# Binding an exposed strand on a HIRAN domain-containing protein

An exposed β-strand poses two chemical problems at once: its backbone needs hydrogen-bond partners, and its side chains need neighbors of suitable shape and polarity. The site on this target, a HIRAN domain-containing protein from Bacillota, centered on a strand that ran from acidic and polar residues into a hydrophobic stretch.

Target sequence: MEEKRYFAIVCLNSYFGAKILKPGMNLVLKKEPENEFDAEAIGVYLEPVGKVGYVANSIHTVPRGCCSAGRLYDHFNEQAYGVVRFVLENTAIAEFWEEKPPKSYGQEQELLIIVKSNI

The starting design was an 84-residue minibinder that paired its second strand with that target strand.

Starting sequence: SVSLEELIKLAMKFKAEGKAELIPIKNKNGEPYIAFFLNINASEEIRRVIFKYAELIAKAKSEEEKNELAKQLLKELLDVAARQ

The predicted pose of the binder on its target:
């Protein structure tokens, strides 16, 4: 029986905010070894939108019960995955997947398209 | 090109059926966008449309071109979904 790992998504407000995330969405995790501020940085992506945040990696941002980016870093090479489980006002909690997660019933058909507006 | 007004009109039909949500958002620079959440039936036609536009968007050279492709993708998805 494999133990599930969770991570927090931070810096959401530097992109599109938490409003674009919903439970069940599939995420892509990509390492950023060239990141000036954190050599363990893991960017969080939501296709086709692009980067939506980072995996939390600070004792001040990693919630109890979640893995930091540093703890996930050695579990994958270039790319891993996440599934959104809880969405909060300024952060979200996702389940870590080493391989592409299977599509879930009901939510696998939900698509997100983002378009520039004049509002 | 597809206008945003046309896209909203089309998506509102799906919203009335509980199959879409439209949420105003902003990017990191404060520029306004609309997030279109669509709950539509997966089909081979839908998968082909998504794949086609993923290829086109990957080749796009500007943010303006990517946005036009996103509008076209949305239009085609809504058109296919209306035929289901």
């Amino acid at each position: 029986m494999e133990e599930k790992r969770y991570f927090a998504i931070v810096c959401l407000n530097s992109y599109f905010g938490a409003k674009i995330l919903k439970p069940g969405m599939n995420l892509v995790l990509k390492k950023e070894p060239e990141n000036e501020f954190d050599a363990e940085a893991i960017g969080v992506y939501l296709e086709p939108v692009g980067k939506v945040g980072y995996v939390a990696n600070s004792i001040h941002t990693v919630p109890r019960g979640c893995c930091s980016a540093g703890r996930l870093y050695d579990h994958f090479n270039e790319q891993a995955y996440g599934v959104v489980r809880f969405v909060l006002e300024n952060t979200a909690i996702a389940e870590f997947w080493e391989e592409k997660p299977p599509k879930s019933y009901g939510q696998e058909q939900e698509l997100l398209i983002i378009v520039k507006s004049n509002i | 090109s597809v206008s945003l007004e046309e896209l909203i009109k089309l998506a509102m039909k799906f919203k009335a059926e509980g199959k879409a949500e439209l949420i105003p958002i902003k990017n990191k620079n404060g520029e306004p966008y609309i997030a279109f959440f669509l709950n539509i039936n997966a089909s081979e036609e839908i998968r082909r449309v998504i794949f086609k536009y993923a290829e086109l968007i990957a080749k796009a050279k500007s943010e303006e071109e990517k946005n036009e492709l996103a509008k076209q993708l949305l239009k085609e998805l809504l058109d296919v979904a209306a035929r289901q």

All structures and binding outcomes here were computed predictions, not experimental measurements. Each variant was built on, and compared with, the best design so far, called the template.

## 1. L4F and I40Q

Binder Leu4, in the first helix, touched target Ser117, while Ile40, in the second strand, lay against target Leu111. With both swaps, predicted binding deteriorated sharply versus the template. No reliable pose emerged. Polar glutamine may have suited the leucine poorly, but its effect could not be separated from the phenylalanine's.

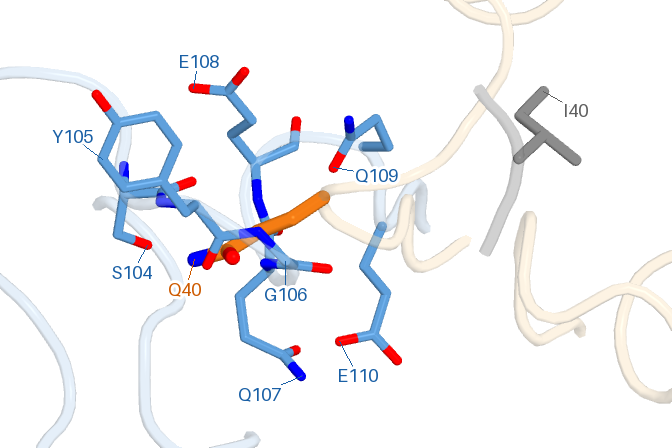
I40Q overlaid on the template's pose near target Gln107 to Glu110, with the old side chain gray, the new one orange and target residues blue. Each close-up shows one of several predicted models, with close polar atoms joined by dashes; only those that persist from model to model count as bonds in the text.

## 2. Y33M

Tyr33, in the binder's second strand, contacted target Phe16, Ile114, Val115 and Lys116. The Y33M swap helped predicted binding and was carried forward. Methionine kept the strand contacts but left Phe16, and binder Lys28 lost target Ser14. A flexible hydrophobic chain perhaps fitted this surface better than a rigid ring.

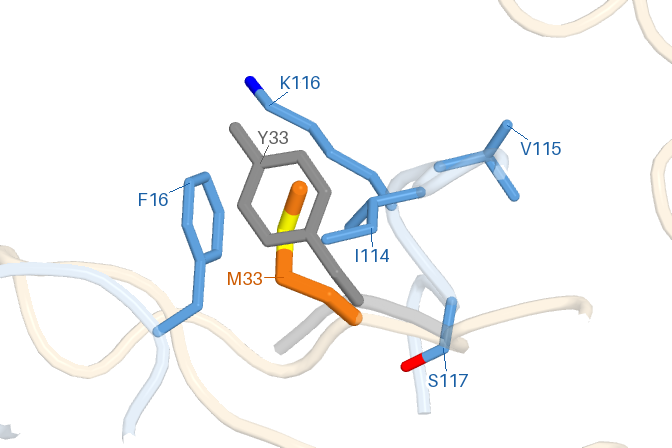
Y33M with target Phe16 and Ile114 to Ser117.

## 3. N41Y and I50W

Binder Asn41, in the second strand, grazed target Gln107 and Glu108; Ile50, in the second helix, rested on target Leu111. With both swapped, the design ended up a far weaker binder in the prediction. Its placement was too uncertain to show which larger side chain, or whether their combination, was responsible.

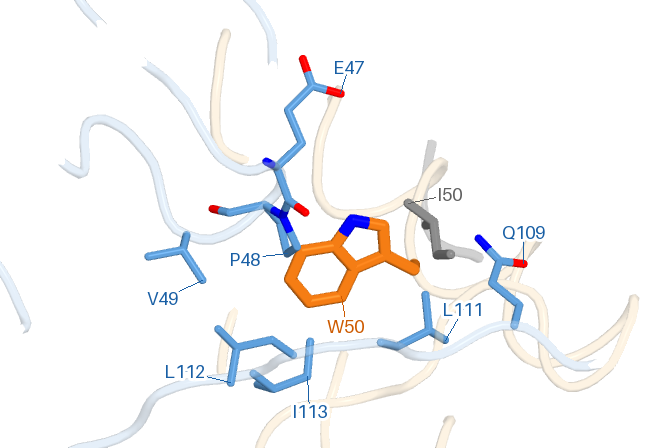
I50W overlaid on the template's pose near target Glu47, Pro48, Leu111 and Ile113.

## 4. A42I and I50W

Ala42, in a binder loop, shared a backbone hydrogen bond with target Gln107, and binder Ile50 touched target Leu111. The computed verdict was strongly beneficial, and this variant became the template.

Ile42 lay against target Gln109 and Leu111, while Trp50 spanned target Pro48, Leu111 and Ile113. Binder Leu38 and Ala54 also reached target Ile113 and Glu47, respectively. Broader burial of hydrophobic surface probably explained the gain, though neither swap was tested alone. Tryptophan was evidently acceptable here, which cast suspicion on N41Y, or its pairing with I50W, in the previous variant.

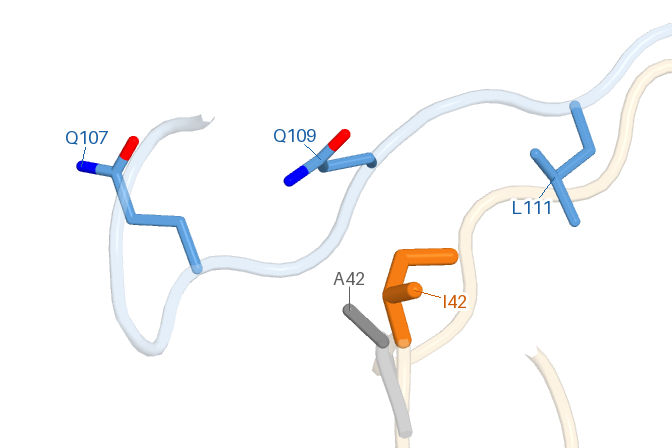
A42I with target Gln107, Gln109 and Leu111.

## 5. I34F and I40H

In the binder's second strand, Ile34 and Ile40 made backbone hydrogen bonds to target Val115 and Gln109 and touched Ser117 and Leu111, respectively. Relative to the template, the swaps made a much poorer predicted binder. Phe34 preserved its position's contacts, but His40 traded its own for target Glu108. This suggested position 40 as the larger problem, without isolating it.

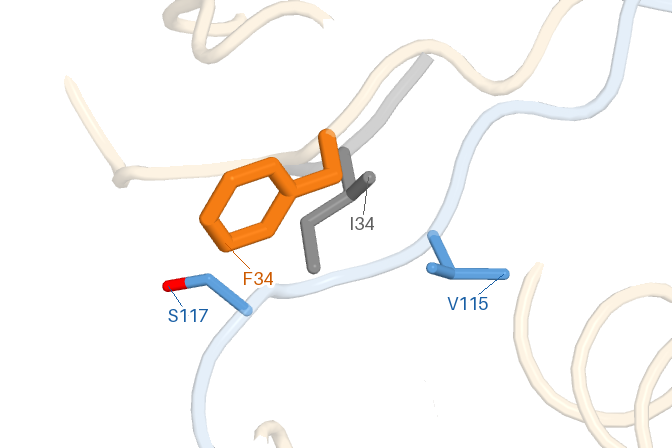
I34F with target Val115 and Ser117.

## 6. K26L and I40H

Binder Lys26, in the first strand, skimmed target Tyr15 and Phe16; Ile40 paired with target Gln109 and covered Leu111. After these swaps, the modelled interface was plausibly far less stable. No dependable pose was found. Every variant with a polar residue at 40 had fared badly, hinting that Leu111 needed a nonpolar neighbor, although each carried a second swap.

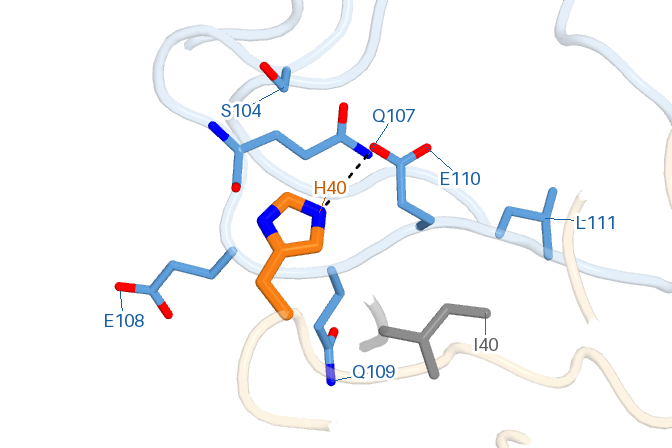
I40H with target Ser104 and Gln107 to Leu111.

## 7. L73M

Leu73, in the binder's third helix, leaned on target Ile113. With L73M, predicted binding held steady, and the template stayed. Methionine kept Ile113 and added target Pro48, while binder Leu38 lost Ile113. One hydrophobic chain apparently served as well as the other.

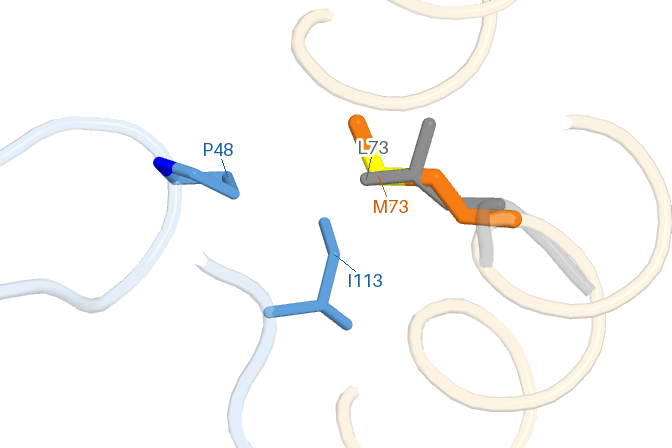
L73M with target Pro48 and Ile113.

## 8. E31D

Binder Glu31, in the second strand, only brushed target Lys116. The E31D swap was neutral for predicted binding and was not kept. The shorter aspartate had no persistent target contact, suggesting that the original touch contributed little.

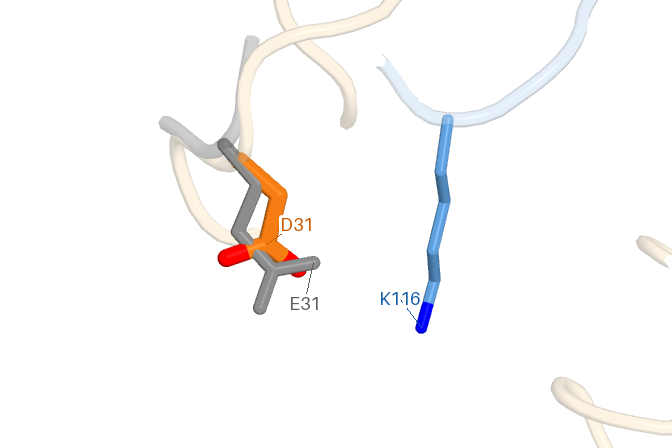
E31D with target Lys116.

## 9. I25V and F51D

Binder Ile25, in the first strand, sat against target Phe16 and Ile114; Phe51, in the second helix, had no lasting target contact. With both swapped in, the design ended up a stronger predicted binder and became the template.

Val25 now met target Lys19, and Asp51 grazed target Lys103. Binder Ile23 and the Pro24 backbone also engaged that Lys19, and binder Ala35 reached Ile114, although some contacts disappeared, including the backbone bond from binder Lys28 to target Tyr15. The smaller valine may have let the first strand resettle, or aspartate may have suited the nearby positive charge; the credit could not be divided.

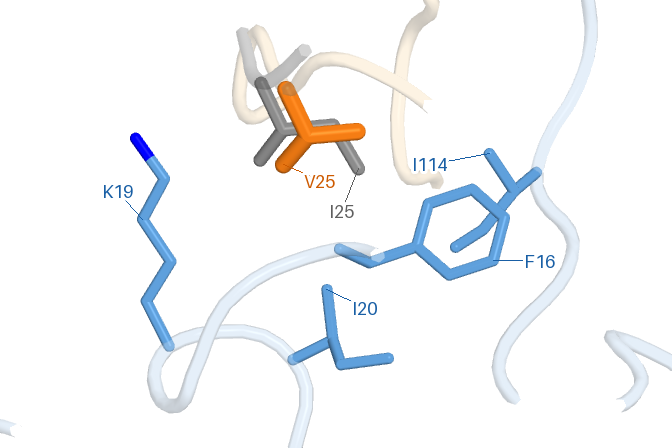
I25V with target Phe16, Lys19, Ile20 and Ile114.

## 10. L38N

Leu38, in the binder's second strand, paired through its backbone with target Leu111. The computed verdict on L38N was severely detrimental. The binder could not be placed reliably. Asparagine offered the same backbone groups, so its polarity and lower preference for strands may have undermined the structure presenting them.

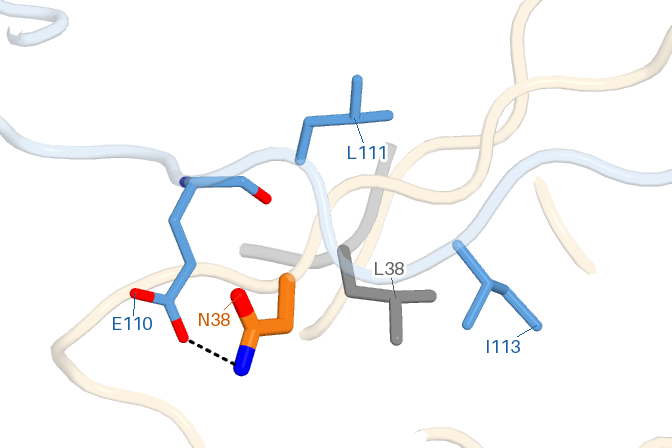
L38N with target Glu110, Leu111 and Ile113.

## 11. L73E

Binder Leu73 covered target Ile113 from the third helix. Relative to the template, L73E made a far poorer predicted binder. Glutamate still touched Ile113, but hydrogen bonds from binder Ile42 to target Gln107 and from binder Trp50 to target Glu47 vanished. Since methionine had been tolerated, the likely cost was a charge pressed against hydrophobic surface.

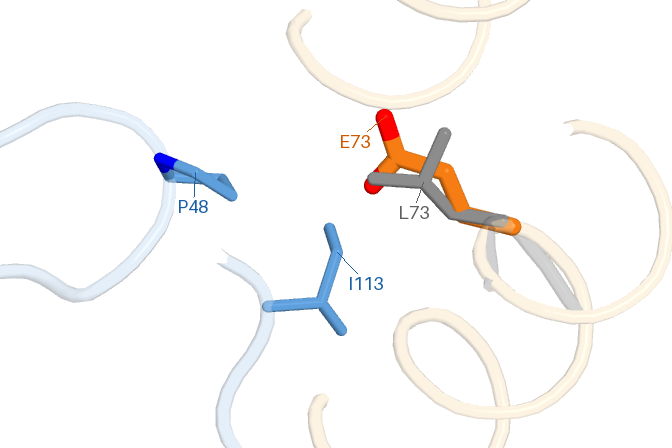
L73E with target Pro48 and Ile113.

## 12. F37G and A54Y

Phe37, in the binder's second strand, nestled among target Ile20, Lys22, Met25, Glu110 and Leu112; Ala54, in the second helix, touched target Glu47. After these swaps, the modelled interface was plausibly much less stable. Gly37 scarcely reached target Leu111 and Leu112, while Tyr54 added a hydrogen bond to Glu47. Losing the ring and loosening the strand probably outweighed that bond, though tyrosine could also have contributed to the decline.

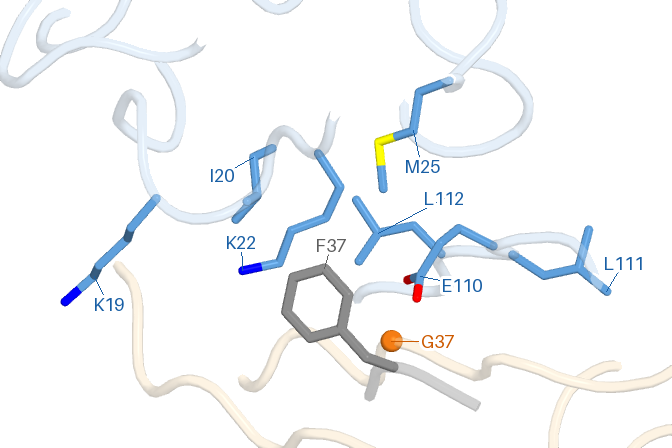
F37G with target Ile20, Lys22, Met25, Glu110 and Leu112.

## 13. I34V and E55D

Binder Ile34 paired with target Val115 and touched Ser117, whereas Glu55, in the second helix, had no regular target partner. With both swaps, predicted binding held level, leaving the template unchanged. Val34 retained the contacts and Asp55 made none, so both swaps were presumably too conservative to matter.

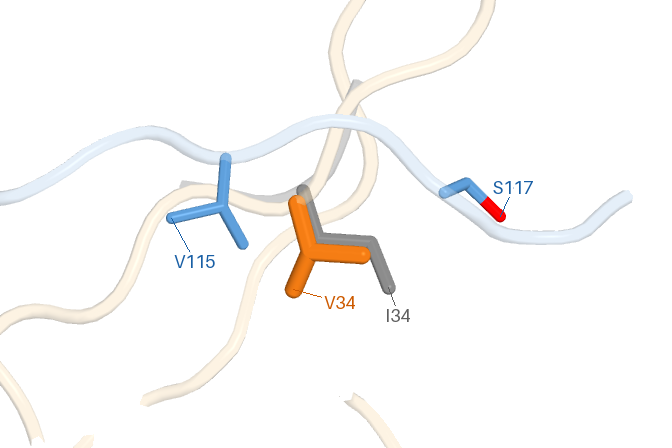
I34V with target Val115 and Ser117.

## 14. N27M and M33T

Binder Asn27, in the first strand, touched target Phe16, and Met33 lay across target Ile114, Val115 and Lys116. The double swap hurt predicted binding greatly. Met27 kept Phe16 and added Lys116, but Thr33 retained only Lys116. Short, polar threonine probably left hydrophobic surface uncovered, although it was not tested alone.

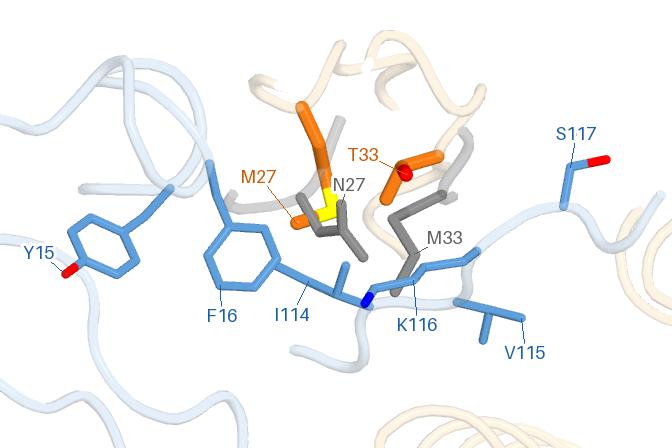
M33T and N27M with target Tyr15, Phe16 and Ile114 to Ser117.

## 15. N41H and I42H

Binder Asn41 lightly touched target Gln107 and Glu108; neighboring Ile42 bonded to the Gln107 backbone and contacted target Gln109 and Leu111. With histidines swapped in, the design was predicted to bind much like the template, which stayed. His41 made no lasting contact. His42 touched Glu108 and Leu111 and hydrogen-bonded to the Gln109 backbone, perhaps offsetting the lost backbone pairing at binder positions 40 and 42.

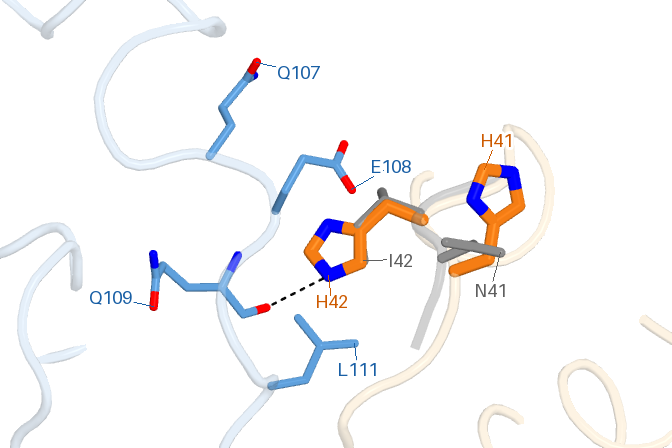
I42H and N41H with target Gln107, Glu108, Gln109 and Leu111.

## 16. N39R and K71V

Binder Asn39, in the second strand, skirted target Glu108 to Glu110; Lys71, in the third helix, rested on target Val115. The computed verdict was inconsequential, and neither swap was kept. Val71 maintained its contact, while binder Arg39 and Lys19 formed salt bridges with Glu108. Their attraction may only have repaid the cost of displacing water from the charges.

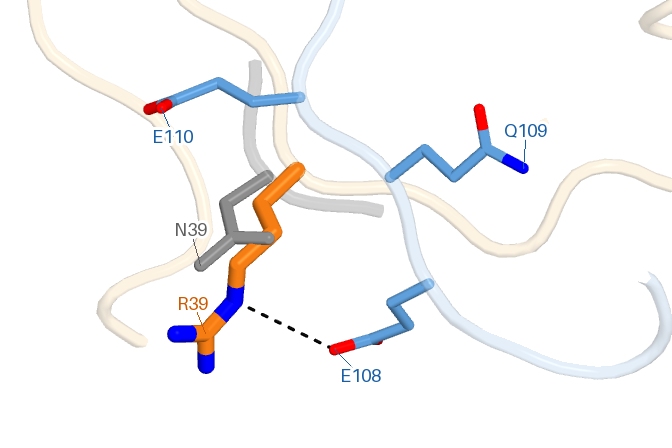
N39R with target Glu108, Gln109 and Glu110.

## 17. E21V and I34V

Binder Glu21, in the first strand, formed a salt bridge with target Lys22 but sat near target Glu110; Ile34 engaged target Val115 and Ser117. Relative to the template, the swaps made an equivalent predicted binder and were not adopted. Val34 again kept its contacts, while Val21 had no steady partner. Removing an attraction and a repulsion together may have cancelled out.

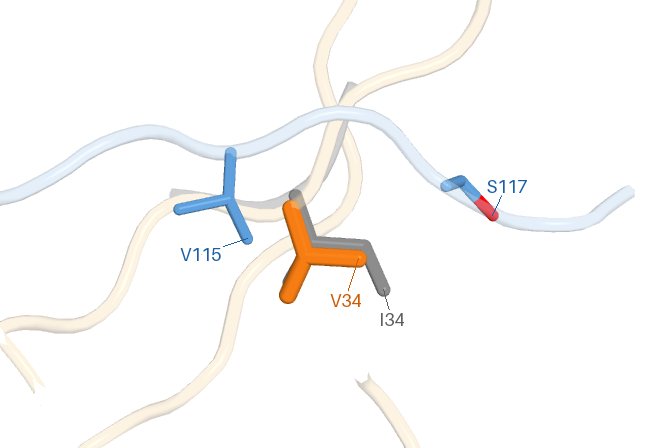
I34V with target Val115 and Ser117.

## 18. R47M

Arg47, in the binder's second helix, lay against target Tyr105. After R47M, the modelled interface was plausibly as stable as before, and the template stood. Methionine touched Tyr105 and target Lys103, while binder Trp50 lost its hydrogen bond to target Glu47. Neither that bond nor arginine's charge seemed essential.

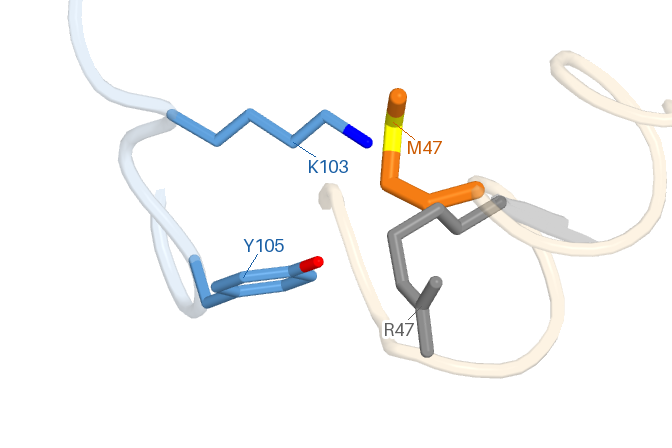
R47M with target Lys103 and Tyr105.

## 19. L38N and W50R

Binder Leu38 paired with target Leu111, while Trp50 covered target Pro48, Leu111 and Ile113 and hydrogen-bonded to Glu47. With both swaps, predicted binding deteriorated steeply versus the template. No trustworthy pose remained. L38N alone had already been very damaging, so any added cost of arginine on this hydrophobic patch stayed unknown.

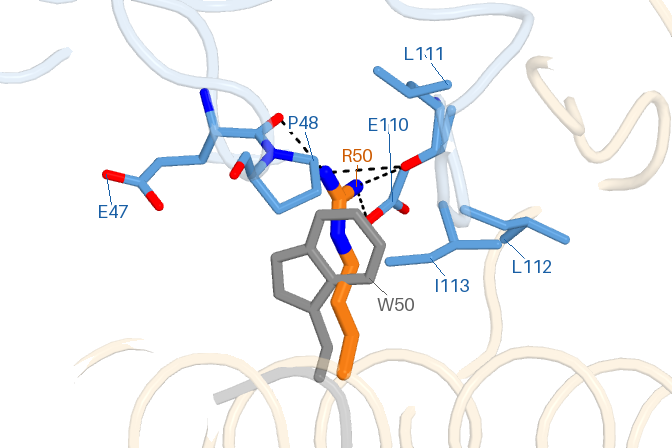
W50R with target Glu47, Pro48 and Glu110 to Ile113.

## What the predictions favored

The best design was variant 9, which carried I25V, Y33M, A42I, I50W and F51D. Its interface was predicted with confidence, and it ranked far above the start.

Final sequence: SVSLEELIKLAMKFKAEGKAELIPVKNKNGEPMIAFFLNINISEEIRRVWDKYAELIAKAKSEEEKNELAKQLLKELLDVAARQ

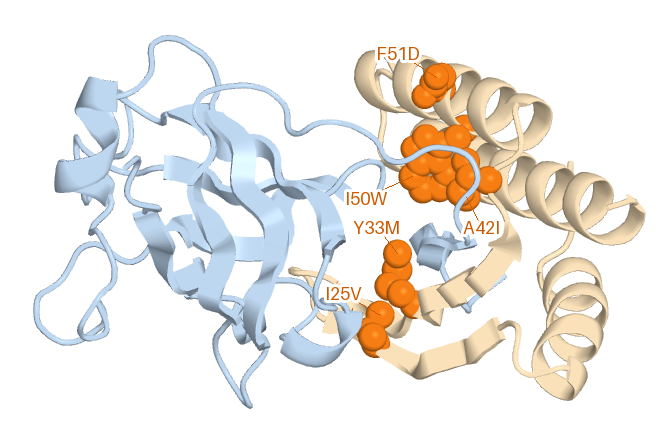
The final complex, with the target pale blue, the binder pale orange and side chains that differ from the start as orange spheres.

The predictions favored extended backbone pairing, with binder positions 32, 34, 36, 38, 40 and 42 matched to alternate target residues from Ser117 back to Gln107. Hydrophobic cover flanked this pairing. On one face, flexible binder Met33 met target Ile114, and aromatic Phe37 met target Ile20, Met25 and Leu112, with the small binder Val25 nearby against target Lys19. On the other face, binder Ile40, Ile42, the broad Trp50 ring and the third helix's leucines covered target Leu111 and Ile113.

Some substitutions were tolerated, including valine at binder position 34, histidine at 42 and methionine at 73, while changing peripheral charges at 21, 39 and 47 brought no predicted gain. The clearest things to avoid were asparagine in place of Leu38 and a negative charge at 73. Paired swaps also argued, less directly, against polar residues at 40, threonine at 33 and removal of the ring at 37.